# A minibinder against the glycine cleavage system transcriptional repressor

The starting design is a 67-residue minibinder that lays its second and third helices against the glycine cleavage system transcriptional repressor from Vibrionaceae. Helix 2 faces an acidic stretch of the target, while helix 3 lies across its strands and neighboring loops.

Target sequence: MKHLVITVIGQDRPGLVEQLSEAIYQNHGNWLSSSLSKLAGQFAGILHVEVASQHIVVLRKALEQIDALQIQIVEEQHSTPPVSALHACCITGNDRPGIVKEVTTLLSQLNVNINKLKTEAHSAPNWGYPIFTAHFELELPTNLELETLQEELESLADDLNVDFDEDLIAS

Starting binder sequence: SPERQRQLDEALERLFEKFAARGTGVSRSFKQDFRKELRAILRKYGAEEMYKDYLMYLYRRLIAAAQ

Computed backbone of the complex, before any changes:
Amino acid sequence: MKHLVITVIGQDRPGLVEQLSEAIYQNHGNWLSSSLSKLAGQFAGILHVEVASQHIVVLRKALEQIDALQIQIVEEQHSTPPVSALHACCITGNDRPGIVKEVTTLLSQLNVNINKLKTEAHSAPNWGYPIFTAHFELELPTNLELETLQEELESLADDLNVDFDEDLIAS
Amino acid sequence: SPERQRQLDEALERLFEKFAARGTGVSRSFKQDFRKELRAILRKYGAEEMYKDYLMYLYRRLIAAAQ
């Protein structure tokens, strides 16, 4: 069995996931996991599919024939090393240009890998000023404590707040 | 309710005054202490869904008061 990582992007409309699932099912693929979203009028995401080696060519061709979507396919080549834990965190601050760059630069310098990231901005309902929120799922190296990470991130700005979820996250 | 909101506003103002008096040279525990007290107040008055909004509002005021 081979594992494929598939990226998709296209203008959002009903039935895109159905087209993907049909193409995969009819061409001997097994849909293992995925992360798909609508954002700014576009549908996009990533899929993890398992397929026997003799079916890869027919599956690739079927996916590439979906006119509504741009498709890229990568065969998985390496297992990733194990990580100690996944940590959910929520970063809140006043919205400003460069805030994501500052945060992700620090995470990279600390060898923290970002497993998931969802960002949003909203106007505070009573006051109208923009608030930035980032929801991270992080893979920390074994030598980095959560308290140290929180202190480093919050030192980027006086109005930056980092909350970790007290719930345990199993990998 | 209007009475609950008034009590909440009074509690938040006391929280603001307490932390504004600590000055601008806050230890790394300043934000930790502040979040803990803010969450307790918001939970008491059933307003924890507004946590991020109140937090950013009060941080803006605390930063302005330090200048």
């Amino acid at each position: 069995m081979k594992h494929l990582v598939i990226t998709v992007i296209g203008q959002d409309r009903p039935g895109l996931v159905e087209q993907l699932s049909e193409a995969i099912y009819q061409n001997h693929g097994n849909w293992l996991s995925s992360s798909l979203s609508k954002l700014a009028g576009q549908f996009a995401g990533i899929l993890h599919v398992e397929v026997a080696s003799q079916h890869i060519v027919v599956l690739r061709k079927a996916l590439e024939q979906i006119d509504a979507l741009q498709i890229q396919i990568v065969e998985e080549q390496h297992s990733t090393p194990p990580v100690s834990a996944l940590h959910a965190c929520c970063i809140t601050g006043n919205d400003r240009p460069g805030i994501v760059k500052e945060v992700t630069t620090l995470l990279s310098q600390l060898n923290v890998n970002i497993n998931k990231l969802k960002t949003e901005a909203h106007s505070a309902p009573n006051w109208g000023y923009p608030i930035f929120t980032a929801h991270f799922e992080l893979e920390l190296p074994t030598n980095l404590e959560l308290e140290t990470l929180q202190e480093e991130l919050e030192s980027l700005a006086d109005d930056l707040n980092v909350d970790f979820d007290e719930d345990l996250i199993a990998s | 309710s209007p009475e609950r909101q008034r009590q909440l506003d009074e509690a938040l103002e006391r929280l603001f005054e307490k932390f504004a008096a600590r000055g601008t040279g806050v230890s790394r525990s300043f934000k930790q202490d502040f979040r803990k007290e803010l969450r307790a107040i918001l939970r008491k008055y059933g307003a924890e869904e507004m946590y991020k909004d109140y937090l950013m509002y009060l941080y803006r005021r605390l930063i302005a008061a330090a200048q």

All structures and binding effects here are model predictions, and experiments might show something different. Each mutant carries one substitution and is compared with the parent sequence, meaning the best design up to that point.

## The acidic loop and the adjacent strand

The K31H mutant is predicted to interact far more weakly than the parent sequence. K31, on binder helix 2, hydrogen bonds to the backbone of target E154, A157, D158 and L160, where a helix gives way to a loop. The histidine version cannot be placed reliably on the target. Lysine's charged tip suits a cluster of backbone carbonyls, and a shorter, mostly neutral ring probably cannot serve them all.

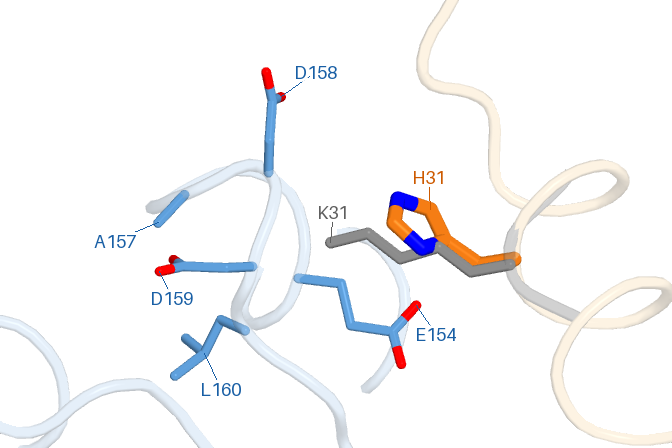
K31H laid onto the parent's pose near target E154, A157, D158 and L160, with the old side chain gray, the new one orange and target residues blue. These views use one predicted model apiece and draw its polar contacts as dashes; the text follows the consensus of the predictions, so the two can differ.

R60N brings a gain in predicted affinity. On binder helix 3, R60 hydrogen bonds to target N94 and rests against N94 and Y129. Asparagine keeps only the hydrogen bond, but binder M56 now also touches target N94 and D159, and binder R28 reaches target E147. The smaller side chain may let its neighbors settle closer. R60N joins the parent sequence.

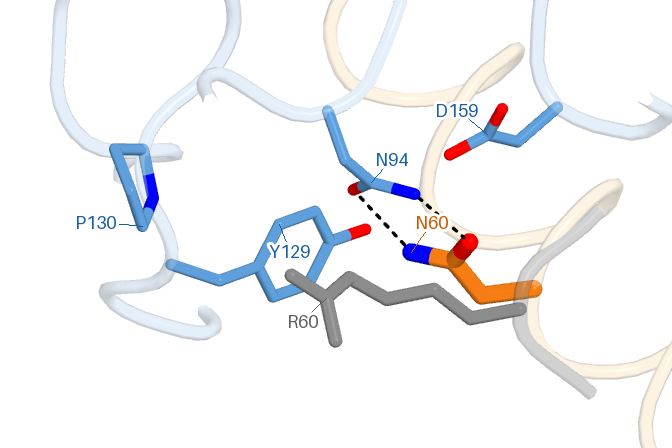
R60N with target N94, Y129 and D159.

With K31W, the binder is expected to hold the target far less tightly. Lysine's hydrogen bonds to the backbone of target A157, D158 and L160 give way to a model with no dependable binding position. Tryptophan, like histidine, lacks a small charged tip on a flexible chain, which suggests that this is what the site requires.

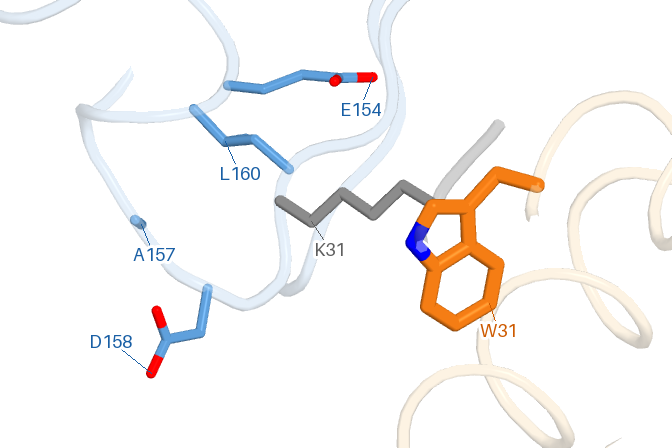
K31W with target E154, A157, D158 and L160.

## Helix 3 across the strands

Predicted binding worsens with K52T. Binder K52 lies against target T92 and T133, whereas threonine reaches only T92. Binder M56 also loses target D159, and binder Y57 loses its backbone hydrogen bond to target Y129. Lysine forms no salt bridge here, so its value may lie in being long enough to span both threonines.

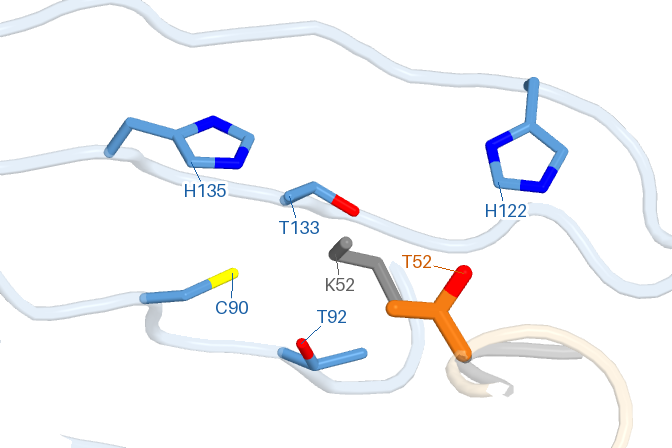
K52T with target T92, T133 and their neighbors.

The modelled interaction of the L55G mutant is far weaker than that of the parent sequence. Binder L55 sits against target N161, and with glycine there the model finds no convincing arrangement for the complex. Glycine removes the packing surface and also tends to destabilize helices, so either effect could be responsible.

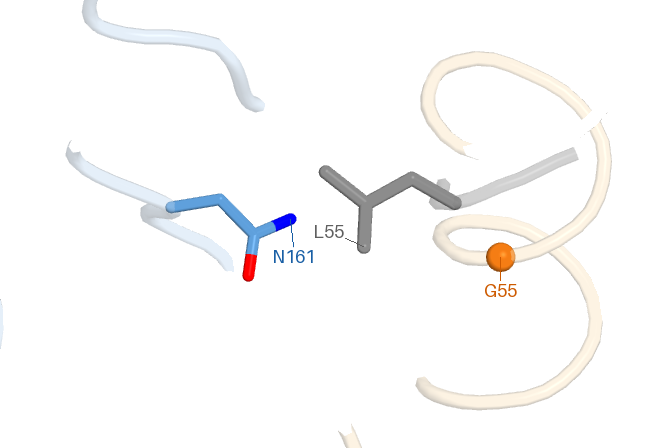
L55G with target N161.

Y51F leads to a loss of predicted affinity. Binder Y51 touches target D163 and hydrogen bonds to it. Phenylalanine, lacking the hydroxyl, contacts target L168 instead. The hydrogen bonds from binder Y57 to target Y129 and from binder Y59 to target N161 also disappear. The hydroxyl, a good donor for a carboxylate, may help hold helix 3 in register.

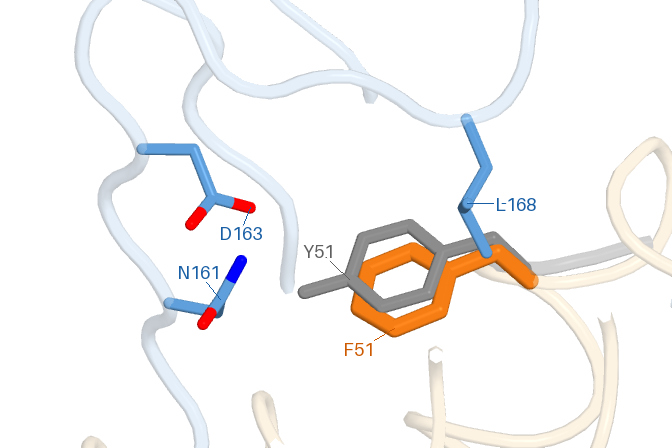
Y51F with target N161, D163 and L168.

With D53W, the binder is predicted to bind about as tightly as before. Binder D53 hydrogen bonds to target H122 and touches P125 and I131. Tryptophan gives up that bond and spreads over target H122, S123, A124, W127 and I131, while binder M50 shifts from target P125 to W127. Broader packing seems to offset the lost polar contact, and the parent sequence keeps D53.

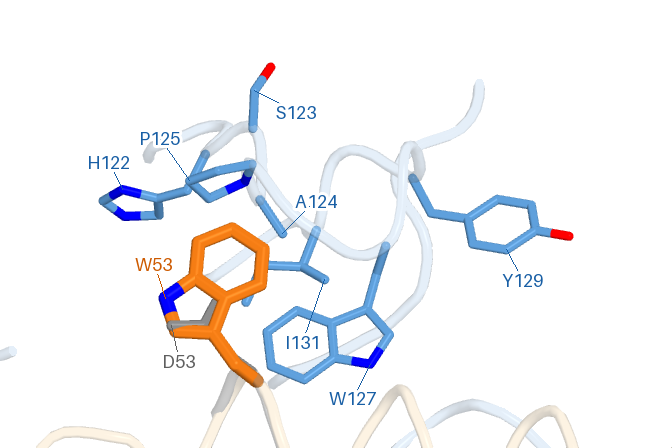
D53W with target H122, S123, A124, P125, W127 and I131.

## Facing the target's helix

Computed binding holds about level with R28I. On binder helix 2, R28 forms a salt bridge with target E147 and lies against E147 and E151. Isoleucine touches target E151 and E154 instead, and binder K31 gains packing against target D158. This exchange suggests that the salt bridge is dispensable, but the substitution is not carried forward.

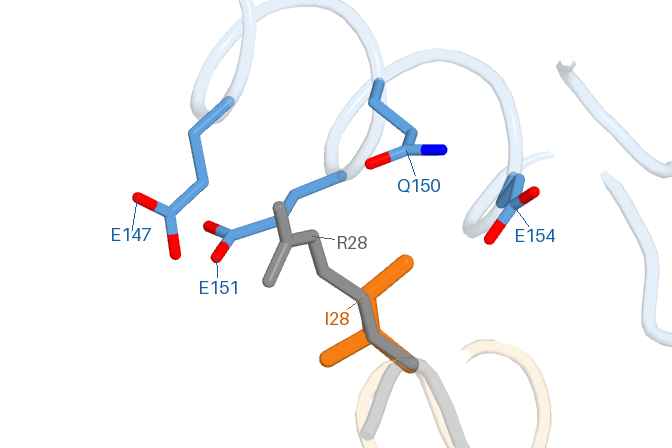
R28I with target E147, Q150, E151 and E154.

## The strand surface beneath helix 3

The M56Q mutant is predicted to lose a great deal of binding strength against the parent sequence. Binder M56 nestles among target T92, G93, N94, Y129, I131 and D159, while the glutamine version has no trustworthy placement. The two side chains are similar in length, so the likely problem is burying a polar amide where a nonpolar chain fits.

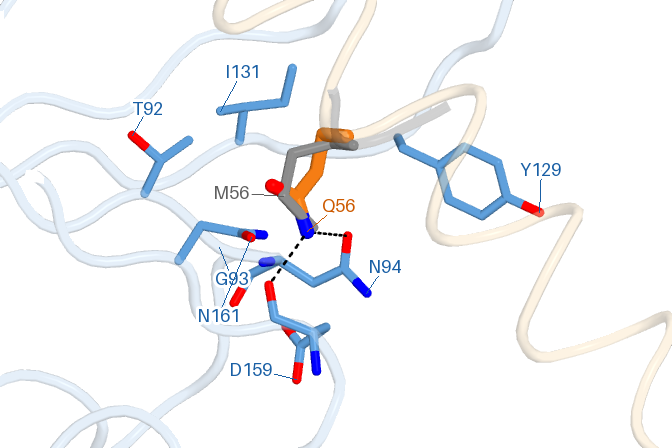
M56Q with target T92, G93, N94, Y129, I131 and D159.

M56L produces a large loss of predicted affinity. Leucine keeps target G93, N94 and I131 but misses T92, Y129 and D159, and binder Y59 loses its hold on target N161. Taken with the glutamine result, this suggests that the site needs both methionine's nonpolar character and its unbranched reach.

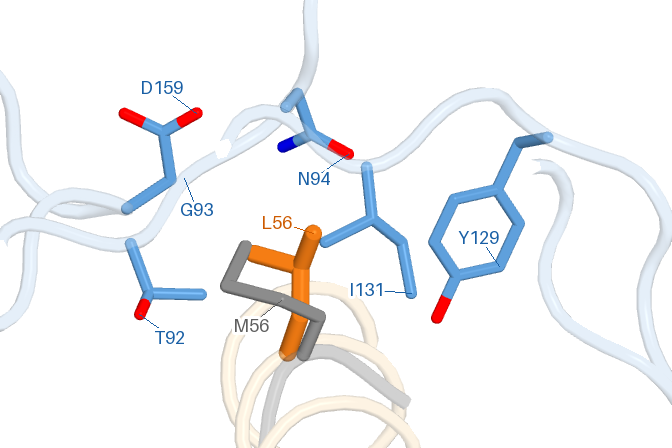
M56L with target T92, G93, N94, Y129, I131 and D159.

With Y51A, the modelled binder grips the target less tightly. Alanine touches target I169 but loses tyrosine's contacts with D163, and the salt bridge from binder R39 to that aspartate also goes. Both replacements at position 51 remove the hydroxyl and both fare worse, which supports a role for its hydrogen bond.

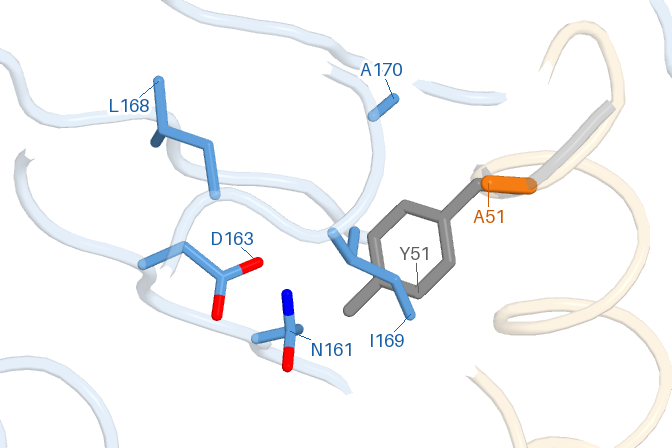
Y51A with target D163, L168 and I169.

## Helix 3 at the acidic loop

Binding is predicted to weaken with I63R. Binder I63 rests on target D158 and D159, and arginine keeps both contacts while adding a salt bridge to D159. The contacts do not explain the loss. One possibility is that immobilizing arginine and stripping away its water cost more than the charge pair returns.

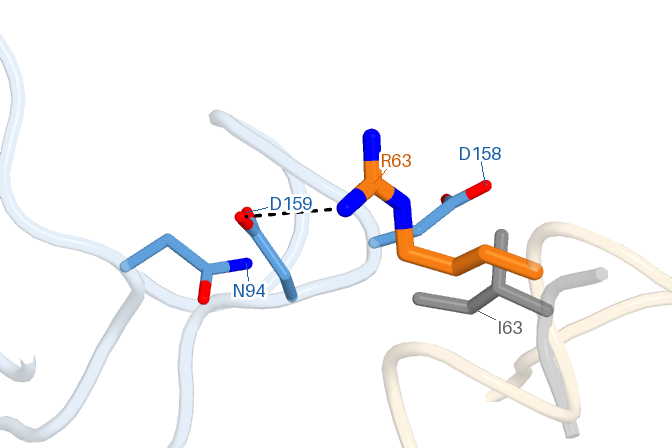
I63R with target N94, D158 and D159.

The computed interaction of the Y59W mutant is weaker than that of the parent sequence. Binder Y59 lies against target D159 and N161 and hydrogen bonds to N161. Tryptophan bonds instead to the backbone of target D158, while binder K31 loses its own bond there and binder M56 loses target N94 and D159. The larger ring may be disturbing both neighbors.

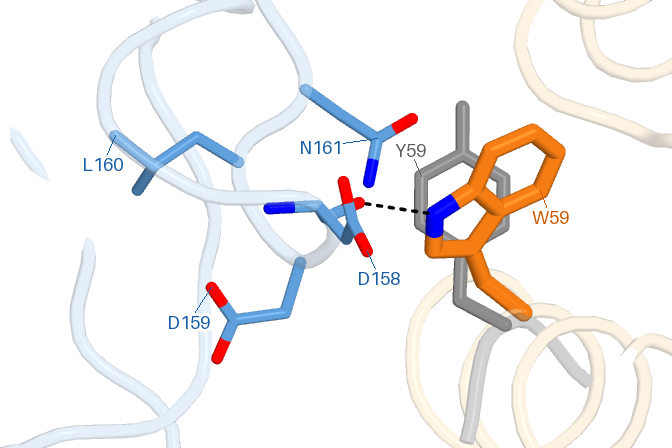
Y59W with target D158, D159 and N161.

## Helix 2 along the acidic face

R39P yields a gain in predicted affinity. Binder R39 forms a salt bridge with target D163, whereas proline contacts target L168. Binder R35 also trades its salt bridge with D163 for a hydrogen bond to target Q150. Proline usually strains a helix, and the contacts do not fully explain its benefit, though nonpolar packing or a small shift of helix 2 may contribute. R39P joins the parent sequence.

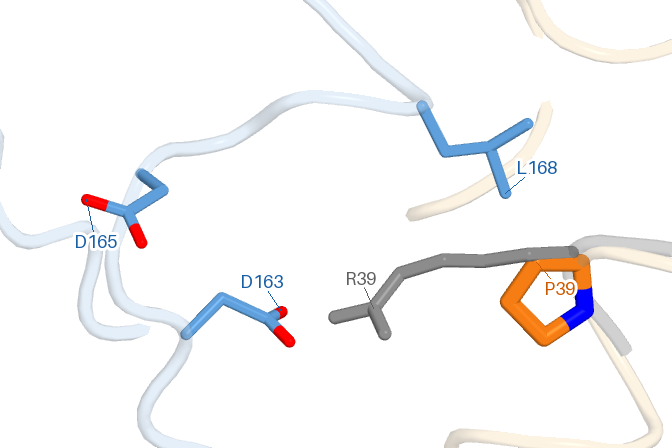
R39P with target D163, D165 and L168.

With R28H, the binder is expected to bind more tightly. In the current parent sequence, R28 forms a salt bridge with target E151. Histidine sits against target Q150 and E151 and hydrogen bonds to E154, while binder K31 gains a bond to the E154 backbone and contact with target D158. Since isoleucine makes little difference in an earlier parent, the advantage may come from combining compactness with hydrogen bonding. R28H is carried forward.

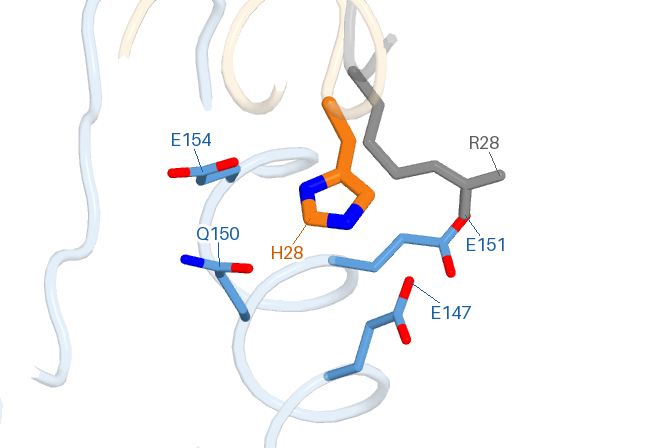
R28H with target Q150, E151 and E154.

## The flanks of helix 3

Predicted binding stays about the same with Y54L. Tyrosine and leucine both lean on target W127, although binder M50 and D53 lose contact with target P125 in the mutant. A nonpolar surface seems sufficient here, aromatic or otherwise. The parent sequence keeps Y54.

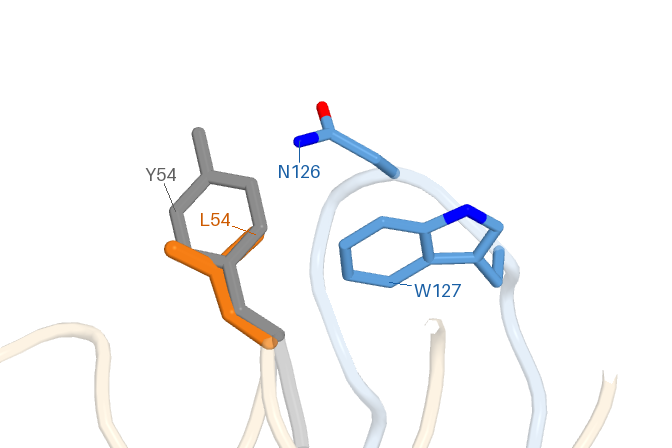
Y54L with target N126 and W127.

The Y59R mutant makes a much weaker predicted interaction than the parent sequence. Arginine preserves the hydrogen bond to target N161 but loses tyrosine's packing against it. Despite new contacts elsewhere, binder H28 loses its bond to target E154, and binder K31 loses those to the backbone of target E154 and A157. The ring may help seat both binder helices.

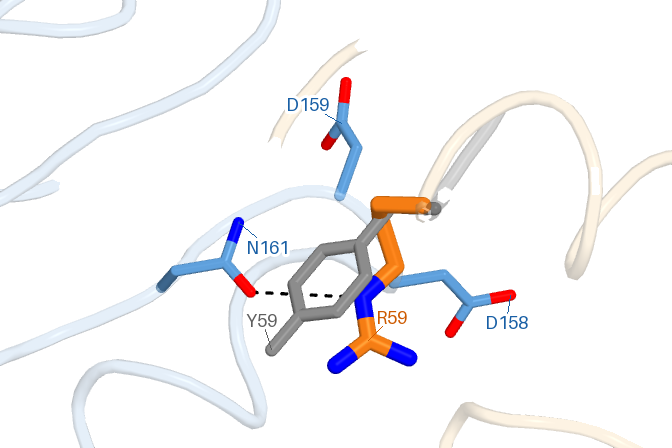
Y59R with target D158, D159 and N161.

Y59Q causes a large drop in predicted affinity. Glutamine hydrogen bonds to target N161 and to the backbone of D158 and D159, yet lacks tyrosine's packing on N161. Binder R35 exchanges its bonds to target Q150 and N161 for one to the V162 backbone, and binder M56 loses target D159. Every replacement at position 59 gives up packing against N161, suggesting that extra hydrogen bonds cannot make up for tyrosine's fit.

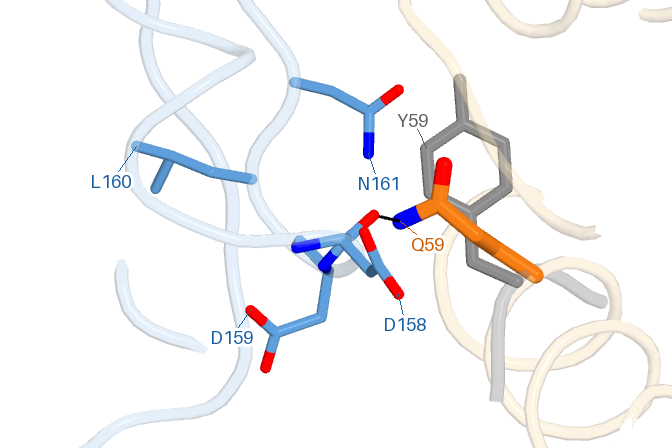
Y59Q with target D158, D159 and N161.

## What this target wants from a binder

The best design overall carries R28H, R39P and R60N. It is predicted to bind far better than the starting design, and its interface is modelled with confidence.

Final binder sequence: SPERQRQLDEALERLFEKFAARGTGVSHSFKQDFRKELPAILRKYGAEEMYKDYLMYLYNRLIAAAQ

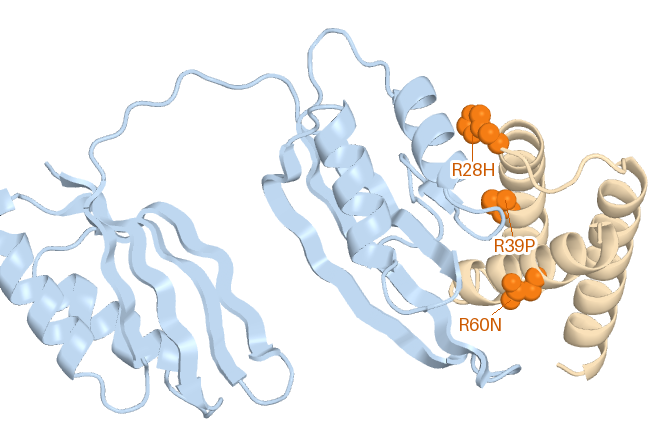
The whole final complex, with the target pale blue, the binder pale orange and the side chains that differ from the start as orange spheres.

The predictions favor an interface carried by binder K31, L55, M56 and Y59. Lysine at 31 supplies a charged tip for the backbone of the target's acidic loop, and methionine at 56 supplies a flexible nonpolar chain for the surface around target G93 and I131. Leucine at 55 and tyrosine at 59 both press against target N161, with tyrosine adding a hydrogen bond. In support, the models prefer a hydroxyl-bearing ring at 51 for target D163, a long side chain at 52, and isoleucine over arginine at 63.

At binder positions 28, 39 and 60, the predictions favor the more compact histidine, proline and asparagine, respectively, over arginine. Positions 53 and 54 tolerate the nonpolar replacements tried. The models argue against rings at 31, glycine at 55, polar or branched side chains at 56, and replacing tyrosine at 59. Although this face of the target is acidic, adding positive charge at 59 or 63 lowers predicted affinity, so close fit and well-placed hydrogen bonds look like better guides than charge alone.